Learning what a nanobody needs to hold an SUMF1/EgtB/PvdO family enzyme

The target is an SUMF1/EgtB/PvdO family nonheme iron enzyme from Actinomycetota.
Target sequence: MSGPASASGVDGVIHTEGMVFVPEGEFIMGSDWFDCESPVRKINIPDYWIDVHPVTHAEFFEYVIATGAPWVPDWPVDGPPPHLLASPVERVTWVEANSYAKWRGKRLPTEAEWEKAARGTDGRIWPWGNEFLETMANVWDSAKPMNRMTLPNGSTPGNLSPYGCVDMVGNVEEWVEDLSLPYPGSLASSASLGSECRVLRGGSWFYTNEFTRCSFRRGALPTFSGYELAGGPGFRCAKS
Starting nanobody, numbered sequentially along the chain: EVQLVESGGGLVQAGGSLRLSCVASGIKKFINYMAWYRQPPGNERDWVATILYDKAKYADSVKGRFTVSRDNAKNTLYLQMNSLEPEDTATYYCWDDGFDIWGQGTLVTVSS

Co-folded model of the target and the binder:
Amino acid sequence: MSGPASASGVDGVIHTEGMVFVPEGEFIMGSDWFDCESPVRKINIPDYWIDVHPVTHAEFFEYVIATGAPWVPDWPVDGPPPHLLASPVERVTWVEANSYAKWRGKRLPTEAEWEKAARGTDGRIWPWGNEFLETMANVWDSAKPMNRMTLPNGSTPGNLSPYGCVDMVGNVEEWVEDLSLPYPGSLASSASLGSECRVLRGGSWFYTNEFTRCSFRRGALPTFSGYELAGGPGFRCAKS
Amino acid sequence: EVQLVESGGGLVQAGGSLRLSCVASGIKKFINYMAWYRQPPGNERDWVATILYDKAKYADSVKGRFTVSRDNAKNTLYLQMNSLEPEDTATYYCWDDGFDIWGQGTLVTVSS
């Protein structure tokens, strides 16, 4: 076995470095803000680990070098620039994110796992509570400085979930495992969610605050990697 | 197959107005996150406006003058451009984020 498997579980030991534990239990999933987030329902999910922060450019570069995977769009010929090494990797497809996760001996979180990790069990709107505070996340608001890009993980210290996940909302939007399907009991038509699409969560620096709520969801093709002027998706991993 | 077709461009005097349309065909699922971009002659493509659901966001250079909207029943995205300036001269493109597709563009020329 070459390269990828050295990152996880091969020796029977569960490797959870850089991850937080989320205990088994119910949480409140969804909202009535947009029809694709409805209906609100209680979901019981097993315990799991999830990455403290999104995968960085530095971490993703290790994967690219080890496996010969394609260069991330916009990387210079020498790889990610030094100033981006601690920032979340962006402009990765779902296919690439899934392959990275497997290479680390992990997986993508499910949509429910991602949402519980971000909001806890009390149905809060953002990871820090029910009131948007512009200092808590890297998002697009008219009062923001002209530095419109991702920031290094942890640059907004208040962006911390009840379980200790960093930057669950804003900065980079994140792929999850799920196909972009309506929730059970939803009145949303399948035309607004695509069974050929995967789900993105959390919004990014390019989204206004209402699209960075824990319950916000949208779909994109698994080959989607964003556009230079608007950024693109990143991800974090989970493990059972 | 999803296709985007822009229309409504043309020649207009400064201070005038135009309304661009972007019609999506091939149907399925494409109207959640869409944007307008423009490419001035001899320059790179610039972001103009984005719409997600009923919420719109604009580049500073067009804020207050341009309005994006859409009609989901017709799978059509609109860009209403008011108080046009010569600097708005460009080919305007619509873009669907989720499917990563672009229209062919419609030219807007604003004369002084």
Binding was never measured here; the structures and the effects of every change are computed by a structure prediction model.

Problem: The first mutant of the starting design, which is the first running best, carries Tyr53→Ile in CDR2 and Gly98→Ala in CDR3. Does it bind better or worse?

Solution: The pair is predicted to be strongly damaging, and the running best stays as it is. There, the binder's Tyr53 lies against the target's Phe34, and Gly98 forms a backbone-to-backbone hydrogen bond with Leu221. In the mutant, the model cannot settle on a placement for either residue. Even the small methyl group of alanine may crowd a spot where glycine fits, though the two changes cannot be separated.

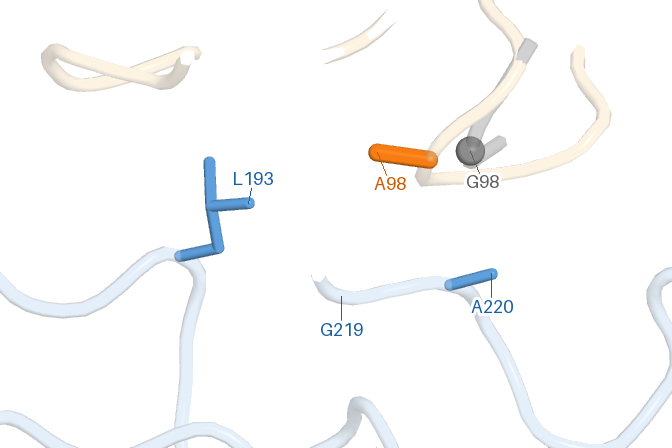
Gly98→Ala near the target's Leu193, Gly219 and Ala220, with the old side chain in gray, the new one in orange and the target's residues in blue. These views use one predicted model apiece and draw its polar contacts as dashes; the discussion ignores those that don't recur across predictions.

Problem: The next mutant joins Tyr33→His in CDR1 with Asp97→Val in CDR3. What becomes of the interface?

Solution: This mutant is predicted to impair binding severely, so neither change is kept. In the running best, Tyr33 rests on the target's Phe206, Tyr207 and Arg218, while Asp97 makes a salt bridge with Arg218 and touches Phe224. No reliable placement emerges for the replacements. Valine has no charge to offer Arg218, which is a likely part of the loss.

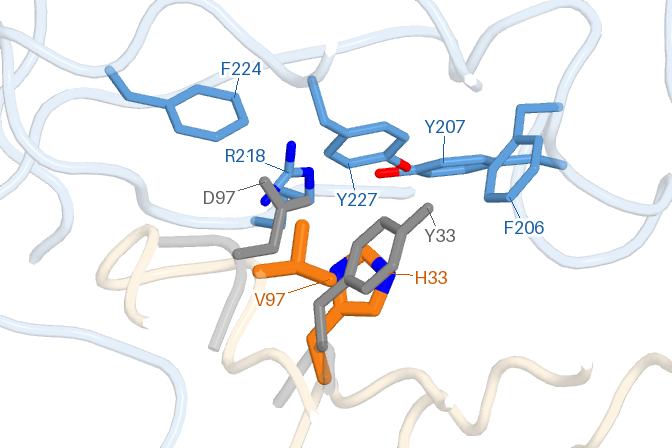
Tyr33→His and Asp97→Val, shown with the target's Phe206, Tyr207, Arg218, Phe224 and Tyr227.

Problem: Now Asn32→Thr in CDR1 is paired with Asp97→Trp in CDR3. Can a large aromatic side chain do the work at position 97?

Solution: Binding is again predicted to suffer heavily, and the running best is unchanged. Asn32 makes only slight contact with the target's Ser192, so little is at stake there. Asp97 holds the salt bridge with Arg218, and tryptophan, though large, is uncharged and cannot replace it. That probably matters, but the model gives no dependable pose to confirm it.

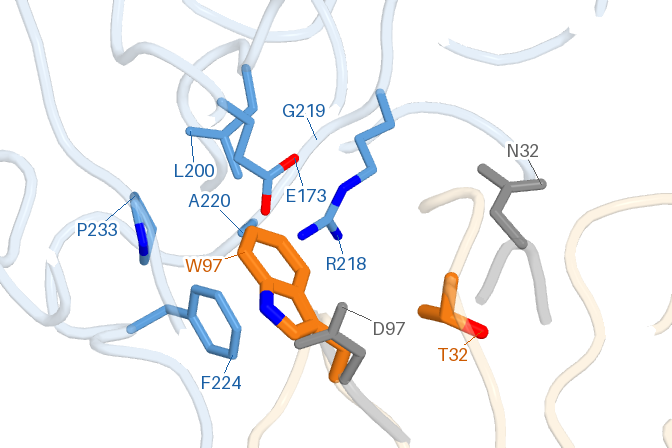
Asp97→Trp and Asn32→Thr laid onto the earlier design's pose, near the target's Glu173, Arg218 and Phe224.

Problem: Two neighbors in CDR2 change together: Leu52→Phe and Tyr53→Arg. Is this stretch open to bulk and charge?

Solution: The mutant is predicted to be strongly damaging and is set aside. Leu52 sits against the target's Tyr207 and Phe211, and Tyr53 against Phe34. Neither new side chain is placed with confidence. Phenylalanine is still hydrophobic, so its greater size may be the trouble at 52, but arginine at 53 could equally be responsible.

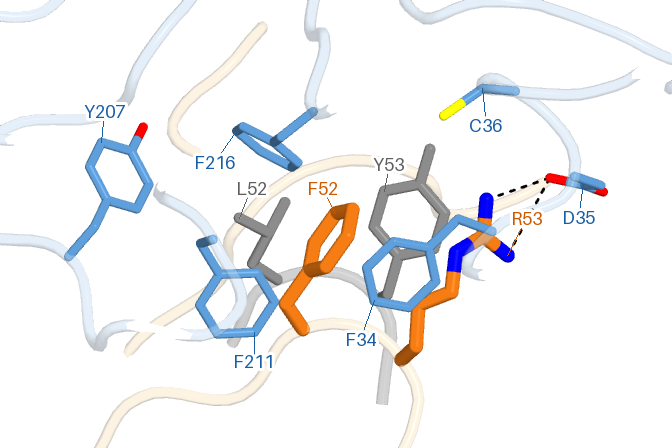
Tyr53→Arg and Leu52→Phe beside the target's Phe34, Tyr207, Phe211 and Phe216.

Problem: Another mutant has Tyr53→Gly in CDR2 and Phe99→Met in CDR3. How much do these two side chains matter?

Solution: A large loss is predicted, and both original residues stay. Glycine has no side chain with which to cover the target's Phe34, as Tyr53 does. Methionine remains hydrophobic, as suits a residue facing Leu221, so the emptied position 53 is the easier suspect. With the binding pose unresolved, that is only an inference.

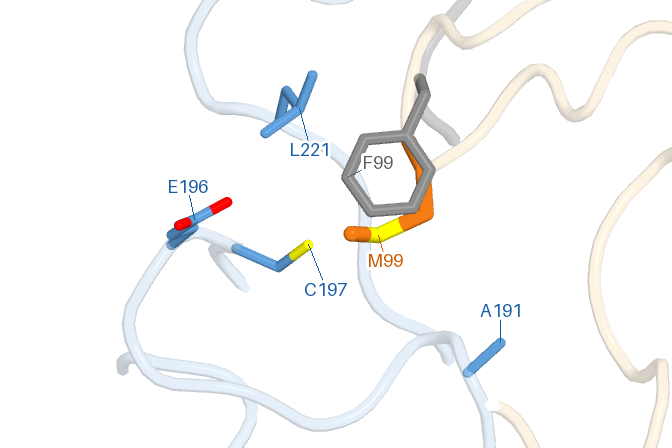
Phe99→Met near the target's Ala191, Glu196, Cys197 and Leu221.

Problem: Tyr53→Gly returns, this time beside Leu52→Tyr, also in CDR2. Could a tyrosine one position earlier make up for the one removed?

Solution: Apparently not: the mutant is predicted to be strongly damaging, and the running best stands. Leu52 contacts Tyr207 and Phe211 on the target, and Tyr53 contacts Phe34; the model finds no trustworthy arrangement for the swapped pair. Tyrosine is bulkier and more polar than leucine, which may suit position 52 poorly.

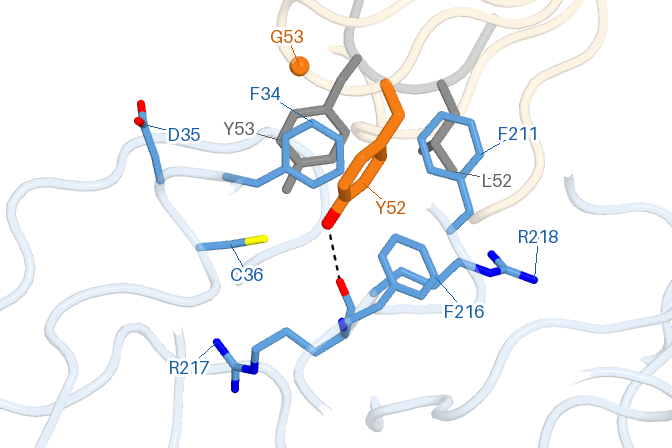
Leu52→Tyr and Tyr53→Gly, drawn with the target's Phe34, Phe211, Phe216 and Arg218.

Problem: Here Tyr33→Arg in CDR1 accompanies Tyr53→Phe in CDR2. Which of them would you worry about?

Solution: Together they are predicted to impair binding by a wide margin, and neither is carried forward. Tyr53→Phe is mild, keeping the aromatic ring that lies on the target's Phe34. Tyr33→Arg is more drastic, bringing a positive charge to a residue that touches Arg218, where like charges would repel. That is the likelier cause, although the pose is too uncertain to prove it.

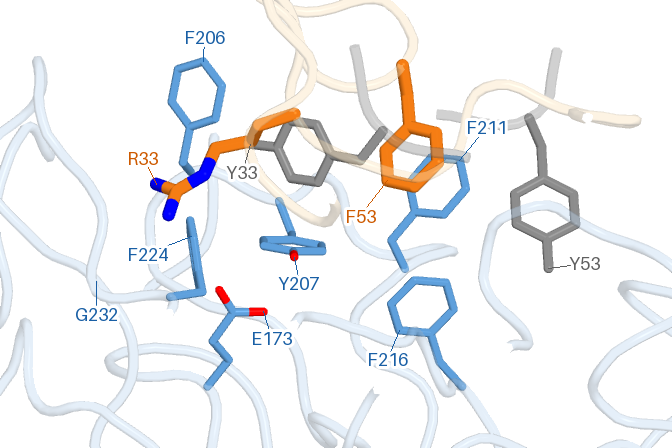
Tyr33→Arg and Tyr53→Phe, with the target's Phe206, Tyr207, Phe211 and Phe216.

Problem: Leu52→Asp and Lys57→Leu, both in CDR2, exchange a hydrophobic residue for a charged one and a charged residue for a hydrophobic one. Does the interface accept the trade?

Solution: It is predicted to be strongly damaging, so the running best keeps Leu52 and Lys57. Leu52 touches the target's Tyr207 and Phe211, aromatic surroundings in which a negative charge is probably unwelcome. Lys57 lies along Trp140 and Phe206, and its side chain hydrogen-bonds to the backbone of Phe206, which leucine cannot do. The mutant has no clear pose, and either change could be to blame.

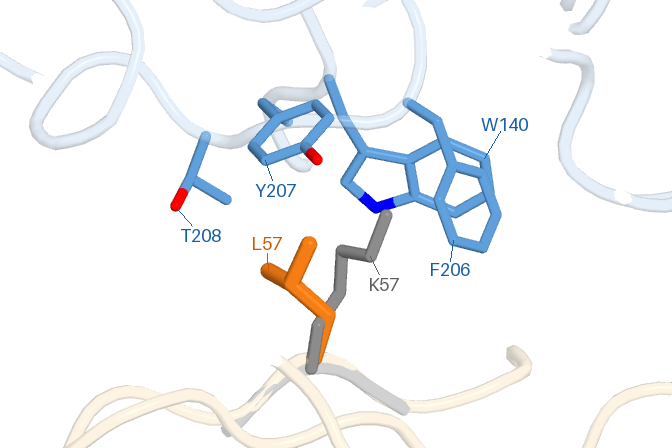
Lys57→Leu laid onto the earlier design's pose, near the target's Trp140, Phe206, Tyr207 and Thr208.

Problem: Lys29→Arg in CDR1 keeps a positive charge, while Tyr53→Asp in CDR2 introduces a negative one. What is the combined effect?

Solution: Binding is predicted to be badly impaired, and both changes are dropped. Lys29 touches the target's Ala191, Leu193 and Gly194 and forms a salt bridge with Glu196, a partner arginine could also suit. Aspartate at 53 gives up the aromatic contact with Phe34 and is the more probable culprit. The model's uncertain placement leaves this open.

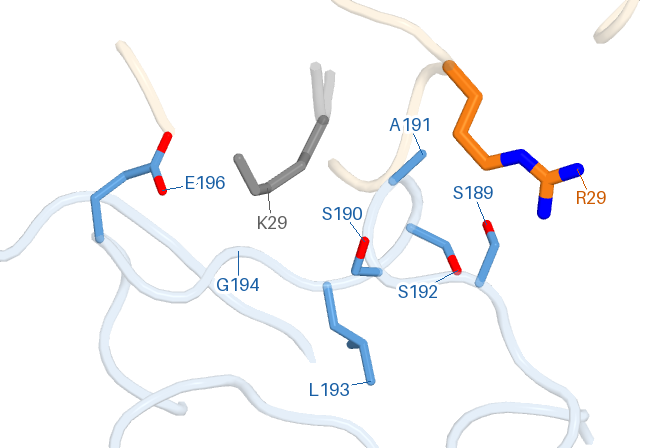
Lys29→Arg laid onto the earlier design's pose, near the target's Ala191, Leu193, Gly194 and Glu196.

Problem: Two neighbors in CDR3 both become tyrosine: Phe99→Tyr and Asp100→Tyr. Does more aromatic surface help?

Solution: No, this mutant is predicted to be strongly damaging, and the running best remains the starting design. Phe99 sits on the target's Leu221, and Asp100 only grazes Phe224. Such modest contacts do not explain so large a loss, and no confident pose of the mutant is available to fill the gap.

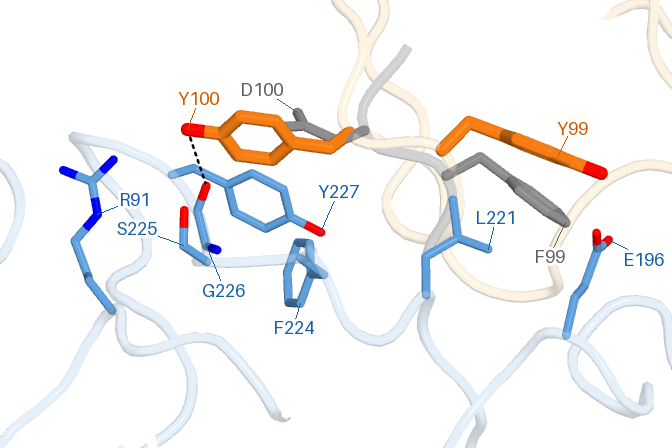
Asp100→Tyr and Phe99→Tyr near the target's Glu196, Leu221, Phe224 and Ser225.

Problem: Tyr33→Phe in CDR1 removes one hydroxyl group, and Leu52→Met in CDR2 swaps one hydrophobic side chain for a more flexible one. Better or worse?

Solution: This pair is predicted to improve binding, and the mutant becomes the running best. Tyr33 had touched the target's Phe206, Tyr207 and Arg218; Phe33 touches Phe216 and Arg218. Met52 keeps the contact with Phe211 but not the one with Tyr207, and Lys29 loses its salt bridge with Glu196. The contacts therefore do not account for the gain, and it belongs to the pair.

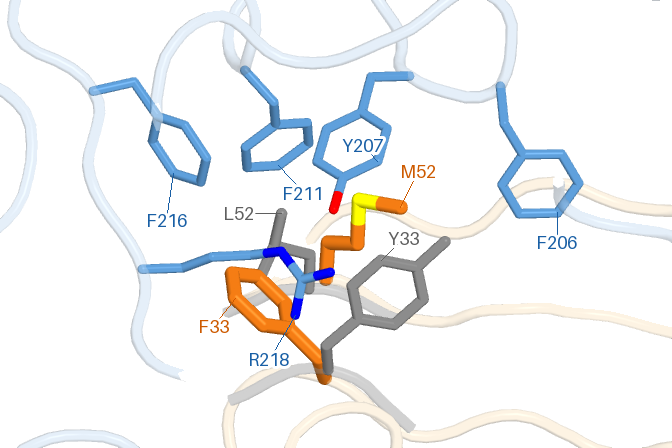
Tyr33→Phe and Leu52→Met, with the target's Phe206, Tyr207, Phe211, Phe216 and Arg218.

Problem: The running best now has Phe33 and Met52. The next mutant reverses the first with Phe33→Tyr and adds Lys55→Gln in CDR2. What follows?

Solution: The combination is predicted to be strongly damaging, so Phe33 and Lys55 stay. Phe33 touches the target's Phe216 and Arg218, and Lys55 touches Phe211; both placements become unreliable in the mutant. Glutamine also lacks the positive charge that lysine holds near the acidic Glu210, a possible reason for the loss, but the return of tyrosine may contribute.

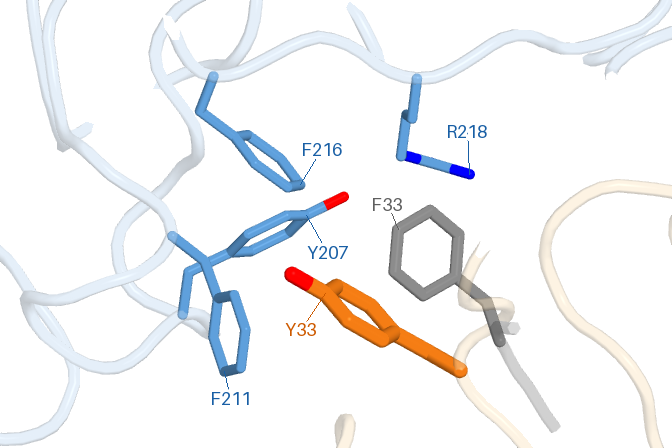
Phe33→Tyr near the target's Tyr207, Phe211, Phe216 and Arg218.

Problem: Tyr53→Arg in CDR2 is tried again, now with Asp100→Ser in CDR3. Does arginine fare better in the new background?

Solution: It does not: a large loss is predicted, and the running best holds. Curiously, Arg53 makes more contacts than Tyr53 did, touching the target's Phe34 and Phe211 and hydrogen-bonding to the backbone of Arg217. Ser100 only brushes Phe224, Ser225 and Gly226. Elsewhere, Trp95 leaves Phe224, and Asp97 comes close to Glu173, where two negative charges would repel. That may be part of the cost.

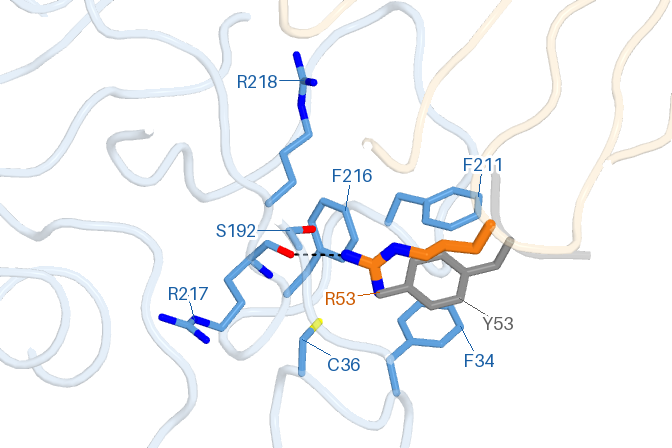
Tyr53→Arg with the target's Phe34, Phe211, Phe216 and Arg217.

Problem: Phe30→His in CDR1 is combined with Asp100→Glu in CDR3, which keeps the charge but lengthens the side chain. Is the extra length useful?

Solution: The mutant is predicted to be advantageous and becomes the running best. Asp100 had only grazed Phe224; Glu100 rests against it, and its side chain hydrogen-bonds to Ser225 and to the backbone of Ser225 and Gly226. Residue 30 skims the target's Ala191 before and after, and Trp95 gives up Tyr227. The longer acid's added reach is a plausible source of the gain, though the changes were never separated.

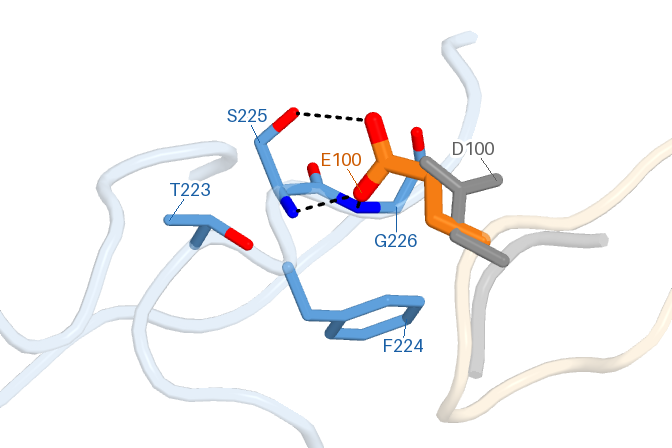
Asp100→Glu near the target's Thr223, Phe224, Ser225 and Gly226.

Problem: With His30 and Glu100 in place, two CDR3 residues change: Asp97→Tyr and Gly98→Val. Can larger side chains find a new way to bind?

Solution: They find one, but it is predicted to be strongly damaging, and the running best is unchanged. Asp97 had held Arg218 through a salt bridge and a backbone hydrogen bond, and had touched Phe224. Tyr97 instead meets Leu229, while Val98 loses the backbone bond to Leu221 and lands on Phe34 and Phe211. The binder sits differently on the target, and the lost charge pairing with Arg218 probably counts against it.

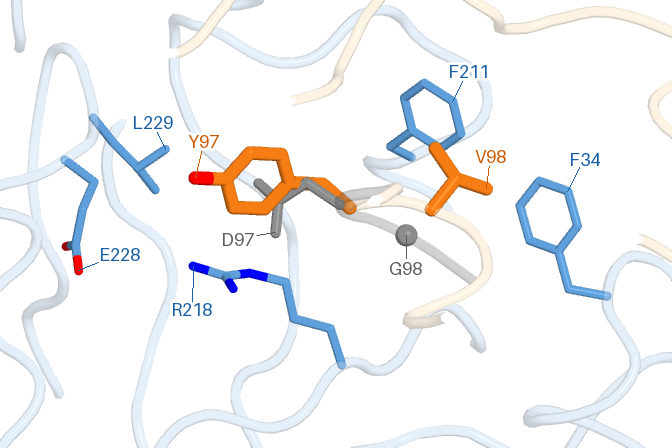
Gly98→Val and Asp97→Tyr, with the old binder laid onto the new pose, near the target's Phe34, Phe211, Arg218 and Leu229.

Problem: Tyr53→His in CDR2 and Phe99→Leu in CDR3 each give a smaller side chain. Is the interface sensitive to this?

Solution: Hardly: the mutant is predicted to be tolerated, with binding about the same, and since it is no improvement the running best keeps Tyr53 and Phe99. His53 still touches the target's Phe34 and Phe211, as tyrosine did. Leu99 keeps Leu221 but loses Glu196 and Cys197, while His30 gains Ser192. Histidine is also aromatic, which may be why it can stand in for tyrosine.

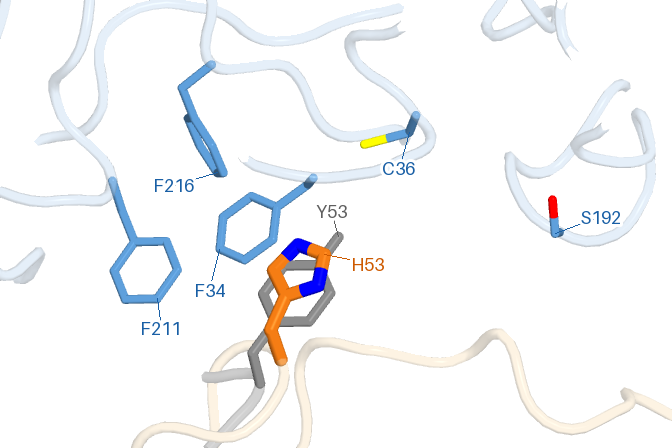
Tyr53→His near the target's Phe34, Cys36, Ser192 and Phe211.

Problem: The same Tyr53→His now comes with Asp97→Trp in CDR3. Does the result carry over?

Solution: No, this mutant is predicted to impair binding greatly, and neither change is kept. His53 retains Phe34 but loses Phe211. Trp97 touches the target's Phe206, Tyr207 and Arg218, yet the salt bridge is gone and the pose shifts, costing Lys29 its contact with Ala191 and Phe33 its contact with Tyr207. Because His53 was tolerated alongside Leu99, the missing charge at 97 is the stronger suspect.

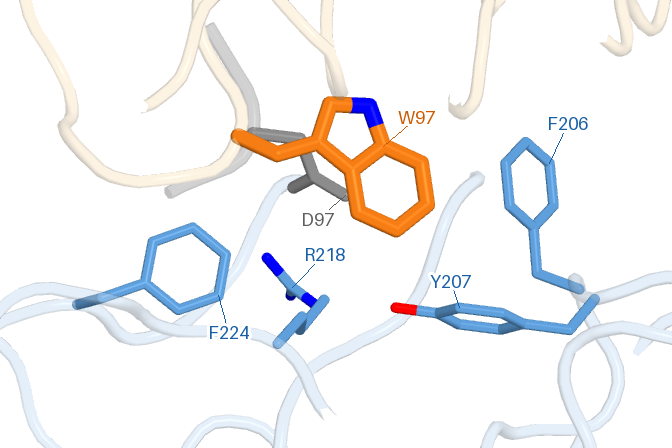
Asp97→Trp with the target's Phe206, Tyr207, Arg218 and Phe224.

The overall best is the running best at this point: the starting design with Phe30→His, Tyr33→Phe, Leu52→Met and Asp100→Glu. It is predicted to improve binding greatly over the start.
Final nanobody: EVQLVESGGGLVQAGGSLRLSCVASGIKKHINFMAWYRQPPGNERDWVATIMYDKAKYADSVKGRFTVSRDNAKNTLYLQMNSLEPEDTATYYCWDDGFEIWGQGTLVTVSS

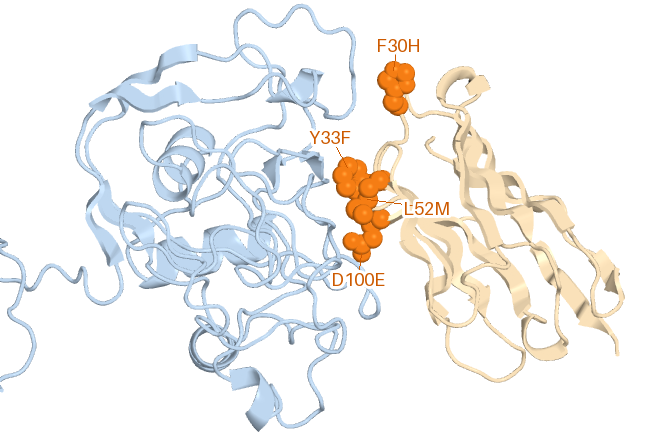
The whole final complex, with the target in pale blue, the binder in pale orange and the side chains that differ from the start as orange spheres.

What does this target want from a binder? The predictions favor an acid at position 97, paired with the target's Arg218: valine, tyrosine and tryptophan all accompany large losses, though always beside a second change. They favor glycine at 98, where the backbone meets Leu221 and both alanine and valine fail in company. At 100, glutamate looks best, reaching Ser225 and Gly226, while tyrosine and serine appear in failed pairs.

On the aromatic side of the site, the predictions favor phenylalanine at 33 and methionine at 52, two changes that arrived together. Histidine, arginine and a return to tyrosine at 33 all sit in damaging mutants, as do phenylalanine, tyrosine and aspartate at 52. Position 53 wants an aromatic residue facing Phe34: tyrosine serves, and histidine is tolerated in one pair. Phenylalanine failed there only beside Tyr33→Arg, so it remains unsettled. Position 99 should stay hydrophobic; leucine is tolerated, while methionine and tyrosine were seen only in failed pairs.

Lysines at 55 and 57 are worth keeping, the first near Glu210 and the second for its bond to the backbone of Phe206, though each was tested only once and in company. The framework's Tyr37, Trp47 and Trp102 also line the interface but were never varied. Above all, the predictions advise against removing the charge that faces Arg218, adding bulk at Gly98, or placing a charge among the target's aromatic residues at 52.